The target was a bacterial OsmC family protein.

Target sequence: MITTENVKNGVNVDQLMATIEAVQGNPELAKFKFRSKNNWIEGGNCVSSIKSFYGVGEEDTTRDKTFTLECDHPQVLLGKDKAPTPPEVILHALGSCLTGAMVYHAAAQGIDIDAAESSMEGDMDLQGFLGLKPEVRKGFNGITFKIKVKSEATDEQLEELAKYSPVFDMIVNPTPVQIVFER

Starting minibinder sequence: ENIVFDFVRRQLGSEEAARRFMEDADRLAKESGFKNRNLLFLQLSYLARKIKRGEFTYEEAIEKLREFLQ

In silico complex, binder last:
Amino acid sequence: MITTENVKNGVNVDQLMATIEAVQGNPELAKFKFRSKNNWIEGGNCVSSIKSFYGVGEEDTTRDKTFTLECDHPQVLLGKDKAPTPPEVILHALGSCLTGAMVYHAAAQGIDIDAAESSMEGDMDLQGFLGLKPEVRKGFNGITFKIKVKSEATDEQLEELAKYSPVFDMIVNPTPVQIVFER
Amino acid sequence: ENIVFDFVRRQLGSEEAARRFMEDADRLAKESGFKNRNLLFLQLSYLARKIKRGEFTYEEAIEKLREFLQ
């Protein structure tokens, strides 16, 4: 016997719709806090640990493993090249979030996504980071996301869905950041 | 404060109805060994809303919860 589940693009659509309806009735369920702890190793090398989060009214208790993410600098920037640079990890997060938003929203609308492959580039003038010219911004001057999608939906439809990405939003609009030293 | 209980109370219209619903849900979750409290809370909020809107009877909502916990 073949059971048919309402799974589209790898997403359980029935549960997705139930989740949407729950949040419509109780918006407090949608209030989340995400966390990361970072430990500096040496030079540009850092390792982050990620495990706990708050959501749906309480702390999550389902993760039995801690995720780790590492960053470093390449040798031309005096690192040991043990892991990607922080800007490259931002490109990874953005690409992944744009794709995930597209896939989930497509599933909610009954749109098939059969395949998706993407690449991302960001341009940066390191004179800003190096403190050599105050008029040179420190971050990316621009980011280009190129994606190939196998789907019956138009590029315009798919772009609209991808732009629900929270990571896209926090990059294209200023996000407040507070730095607090604890002694 | 228990924001899911408060929401369920508002949906079902009384503290007594909400306590019954939450107690039935807790019993069923324990019987099934279901441990993901966040996911359970999403389902309970969904079902309470369905009861308020007249889309499910109480008994239908409990049967949906039983199916979900499987």

All structures and outcomes below were computed, and none was confirmed by experiment.

## Design 1

Gln43Asn left predicted affinity about level with the starting sequence. The mutation shortened an amide side chain in the binder's helix 3. Neither version settled reliably on the target, so there were no contacts to compare, and the starting sequence remained the parent.

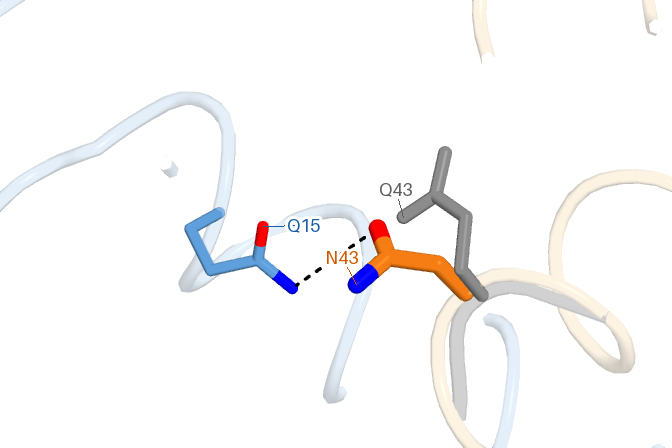
Gln43Asn with target Gln15, in the close-up colours of gray for the old side chain, orange for the new and blue for target residues. Only one of the repeated predictions is pictured each time, with dashes for its possible hydrogen bonds; the text follows the consensus of the predictions, so the two can differ.

## Design 2

With Leu39Glu/Lys50Ala, binding was predicted to be poorer than for the parent sequence. These helix 3 mutations added a negative charge and removed a positive one. The placement was still uncertain, so no contact explained the loss, and both were dropped.

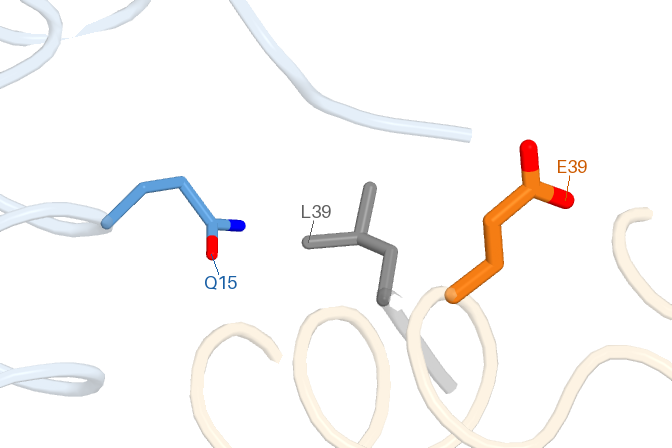
Leu39Glu with target Gln15.

## Design 3

The predicted effect of Ser45Leu/Phe68Leu was weaker binding. Leucine replaced a small polar residue in helix 3 and an aromatic one in helix 4. Without a dependable binding mode, the cause remained unclear, and the parent sequence was kept.

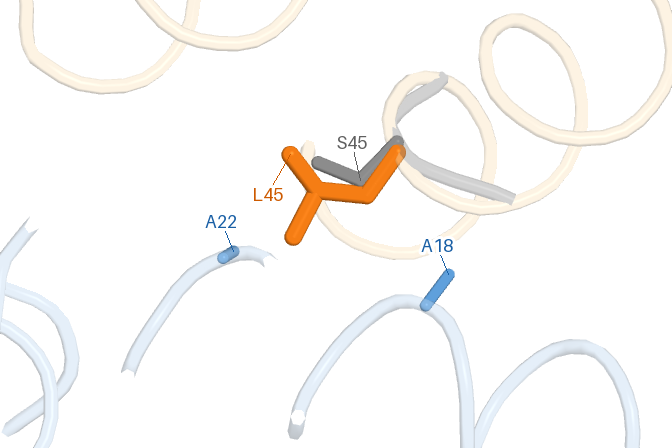
Ser45Leu with target Ala18 and Ala22, the old binder overlaid on the new pose.

## Design 4

The Asn36Gln variant was predicted to bind more tightly than the parent sequence. A well-defined complex appeared, with Gln36, in the loop before helix 3, resting against target Thr62. The extra methylene may have helped the side chain reach that target loop, though one contact hardly explained the whole change. This design became the parent sequence.

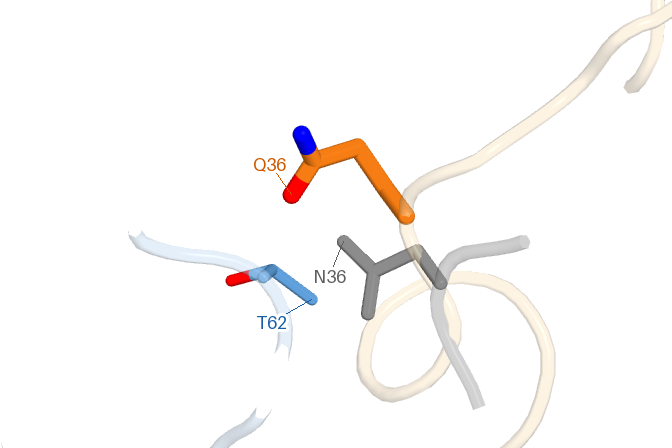
Asn36Gln with target Thr62.

## Design 5

Introducing Ile3Trp/Phe68Ala was expected to weaken binding. In helix 1, Ile3 had lain against target Glu28 and Gly57, whereas the bulkier tryptophan met Ala22, Asn26 and Leu29. In helix 4, alanine gave up the contact Phe68 had made with target Gln15.

The binder shifted, gaining hydrogen bonds from Gln36 to target Thr61 and from the Asn38 backbone to target Glu58. However, binder Phe7 left target Gly25 and Asn26, and binder Leu42 left target Thr19. The new bonds apparently did not repay the lost packing, and neither mutation was retained.

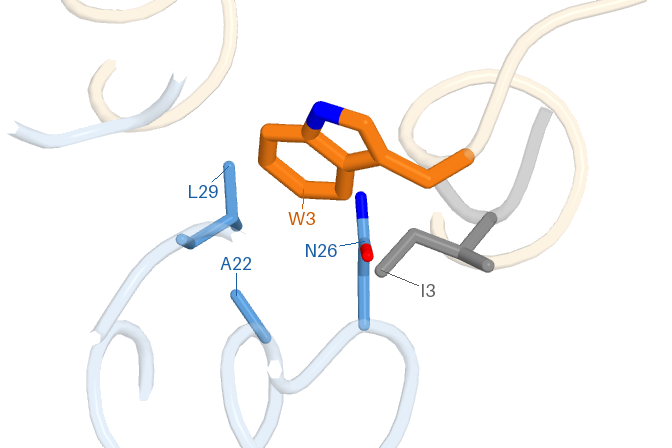
Ile3Trp with target Ala22, Asn26 and Leu29, the old binder overlaid on the new pose.

## Design 6

Phe41Asn/Leu42Met gave roughly the same predicted affinity as the parent sequence. Phe41 had packed against target Glu58, while asparagine only grazed Val56 and Glu58. Methionine kept Leu42's contacts with target Thr19, Leu29 and Val56 and added Ala22. Binder Glu55 also came near the like-charged target Glu21. These gains and costs may have cancelled, and the parent stood.

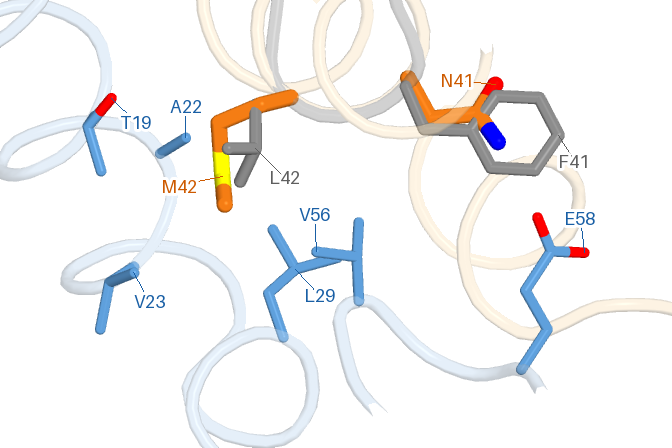
Leu42Met and Phe41Asn with target Thr19, Ala22, Val23, Leu29, Val56 and Glu58.

## Design 7

With Arg37Lys/Leu42Tyr/Phe68Tyr, binding was expected to be far poorer. The model could no longer place the binder reliably. In the parent sequence, Arg37 had formed a salt bridge with target Glu58, Leu42 had occupied the largely nonpolar Thr19, Leu29 and Val56 patch, and Phe68 had touched Gln15. Tyrosine may have been too large or polar for that patch, but no mutation could be blamed individually. All were discarded.

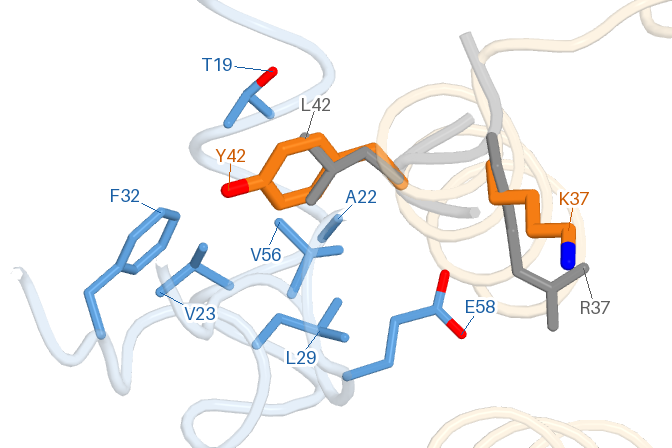
Leu42Tyr and Arg37Lys with target Thr19, Ala22, Val23, Leu29, Phe32, Val56 and Glu58.

## Design 8

The computed effect of Tyr46Lys was much weaker binding. In helix 3, Tyr46 had lain across target Ala18 and Glu21, and with lysine the complex lost its definition. Although lysine could in principle pair with the glutamate, the result suggested that a broad packing surface mattered more here than charge. Tyr46 stayed.

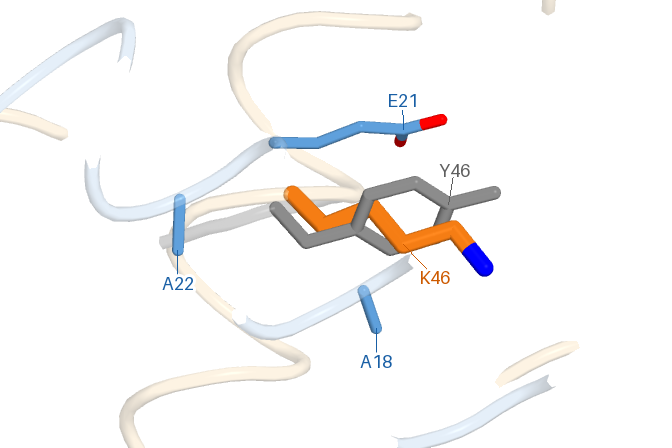
Tyr46Lys with target Ala18, Glu21 and Ala22.

## Design 9

The Asn38Tyr/Arg49Met variant was predicted to bind far less tightly than the parent sequence. Asn38 had touched target Val56 and hydrogen-bonded to Asp60. Arg49 had bonded to the backbone of target Glu21 and lain along Gln24 and Gly25. The variant had no trustworthy placement. Crowding of the target loop by tyrosine was plausible, but untested on its own, and the pair was dropped.

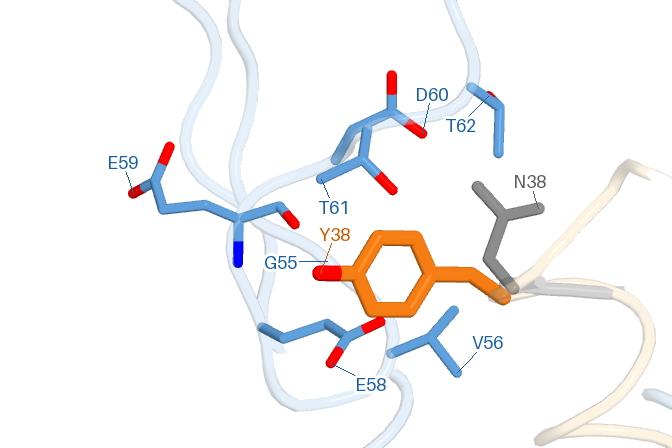
Asn38Tyr with target Gly55, Val56, Glu58, Glu59, Asp60, Thr61 and Thr62, the variant overlaid on the earlier design's pose.

## Design 10

Introducing Phe41Leu/Leu42Ile was expected to improve binding. Leu41 kept the contact with target Glu58 and added Val56, which asparagine had only brushed in design 6. Ile42 held target Thr19 and Val56 but lost Leu29. Compact aliphatic side chains seemed to fit well around Val56, although the credit could not be divided. Both mutations entered the parent sequence.

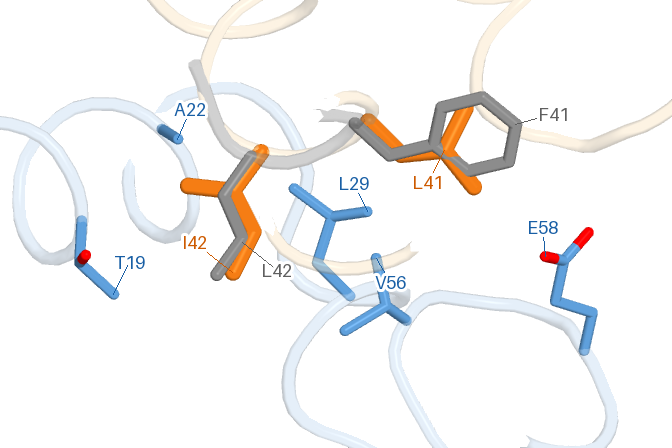
Leu42Ile and Phe41Leu with target Thr19, Ala22, Leu29, Val56 and Glu58.

## Design 11

Gln36Pro/Gln43Asp/Tyr46Val lowered predicted affinity. Proline retained little of Gln36's contact with target Thr62. Asp43 skimmed target Gln15 and Ala18, where Gln43 had skimmed Ala18. Val46 kept target Ala18 and Glu21 and added Ala22.

Binder Leu39 also reached target Gln15, and binder Ile42 reached Ala18 and Ala22, so the contacts alone did not explain the loss. The weakened loop contact, the missing ring or the extra negative charge near an acidic surface could each have contributed. The parent sequence was unchanged.

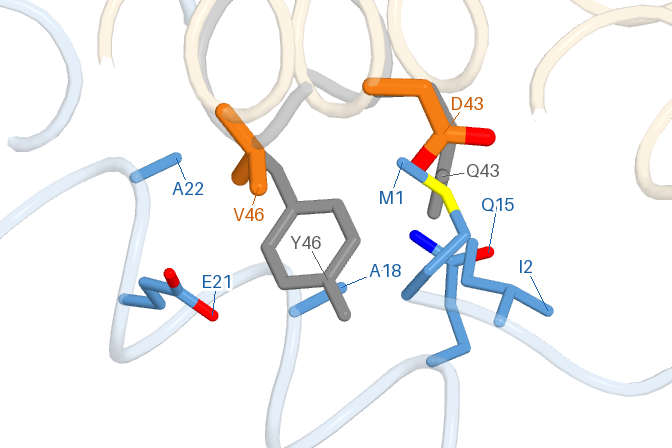
Tyr46Val and Gln43Asp with target Met1, Ile2, Gln15, Ala18, Glu21 and Ala22.

## Design 12

With Gln43Asn, binding was predicted to be better than for the parent sequence. Where glutamine had only skimmed target Ala18, asparagine hydrogen-bonded to Gln15. Binder Ile42 gained target Leu29, while binder Glu67 and Phe68 met target Thr3 and Ile2, respectively. The same mutation had made little difference in design 1, suggesting that the shorter amide helped only once the binder was seated. It was carried forward.

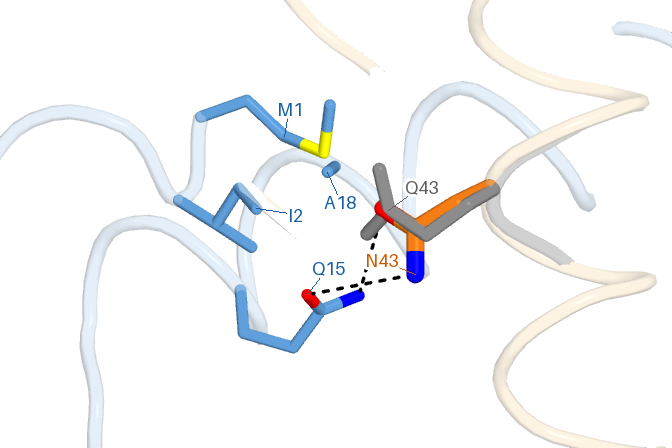
Gln43Asn with target Met1, Ile2, Gln15 and Ala18.

## Design 13

The predicted effect of Ala25Gly/Ser32Leu/Arg49Ile was stronger binding. Positions 25 and 32, in helix 2, had no consistent target contact before or after. Ile49 gave up arginine's hydrogen bond to the target Glu21 backbone and only lightly touched Glu21, Ala22 and Gly25.

Binder Arg53 now formed a salt bridge with target Glu21, and binder Phe68 gained target Ala18, while binder Glu67 lost target Thr3. Removing Arg49 may have made room for Arg53, though the helix 2 mutations could also have contributed. All three joined the parent sequence.

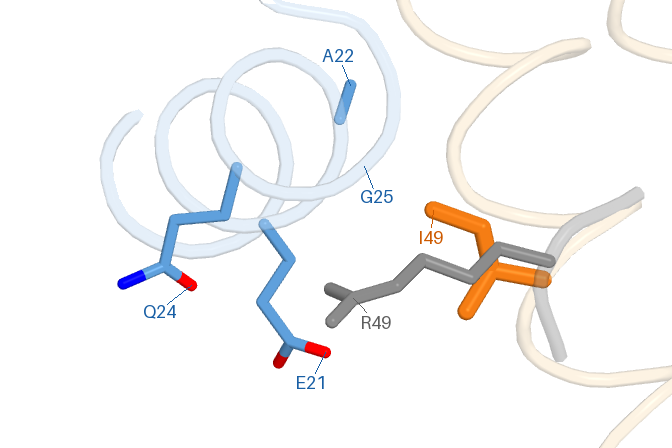
Arg49Ile with target Glu21, Ala22, Gln24 and Gly25.

## Design 14

The Leu28Thr variant was predicted to bind far less tightly than the parent sequence. Leu28, in helix 2, had made no lasting contact with the target, yet the binder's placement became unreliable. Threonine is smaller, more polar and less suited to helices, so it may have disturbed the fold supporting the interface. Leu28 was kept.

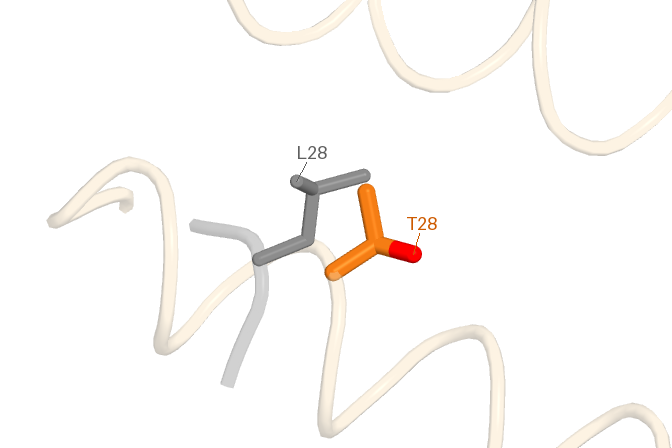
Leu28Thr, with no target residue near enough to be drawn.

## Design 15

Introducing Ile3Val/Glu67Ser was expected to leave binding about the same. Valine kept Ile3's contacts with target Glu28 and Gly57 but lost Leu29. Position 67 traded a glancing contact with target Met1 for one with Thr3. These small trims appeared to be tolerated, and the parent sequence was retained.

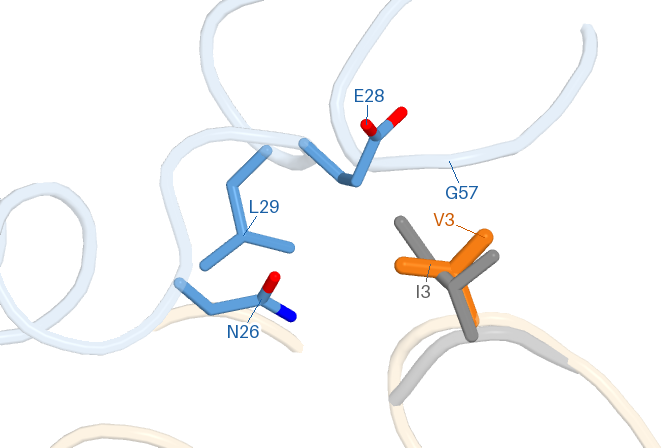
Ile3Val with target Asn26, Glu28, Leu29 and Gly57.

## What the predictions favored

Design 13 was the best overall, with a confidently modelled interface and far stronger predicted binding than the starting sequence. It carried Ala25Gly/Ser32Leu/Asn36Gln/Phe41Leu/Leu42Ile/Gln43Asn/Arg49Ile.

Final sequence: ENIVFDFVRRQLGSEEAARRFMEDGDRLAKELGFKQRNLLLINLSYLAIKIKRGEFTYEEAIEKLREFLQ

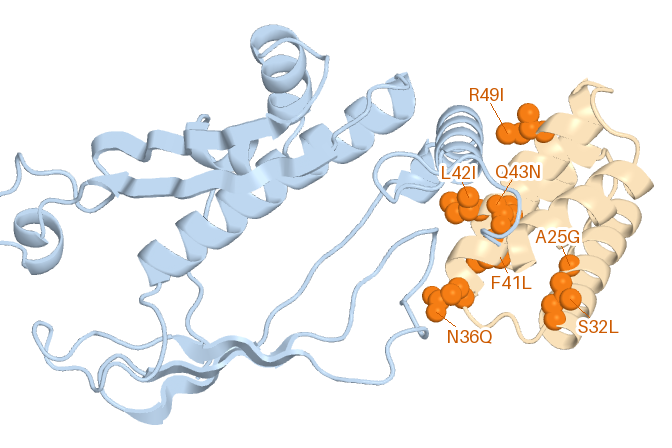
The final complex, with the target pale blue, the binder pale orange and side chains that differ from the start as orange spheres.

The binder's helix 3 carried most of the interface. The predictions favored medium-sized aliphatic residues at 41 and 42 against the target's Thr19, Leu29 and Val56 patch, tyrosine at 46 over target Ala18 and Glu21, and asparagine at 43 to bond with target Gln15.

Positive and polar residues surrounded this packing. Binder Arg37 paired with target Glu58, and binder Lys50 and Arg53 with target Glu21, while the arginine at 49 proved replaceable. Binder Asn38 bonded to target Asp60, and glutamine was favored at 36, beside target Thr62.

At the edges, binder Ile3 and Phe7 covered the target from Gly25 to Leu29, with valine apparently tolerated at 3. Binder Phe68 lay against target Gln15 and Ala18, and the backbone of binder Gln70 bonded to that of target Met1.

The predictions argued most clearly against lysine at 46 and threonine at 28. They also disfavored large aromatics at 3, 38 and 42, added acids at 39 and 43, proline at 36 and replacement of Phe68, although these were tested only in combination with other mutations.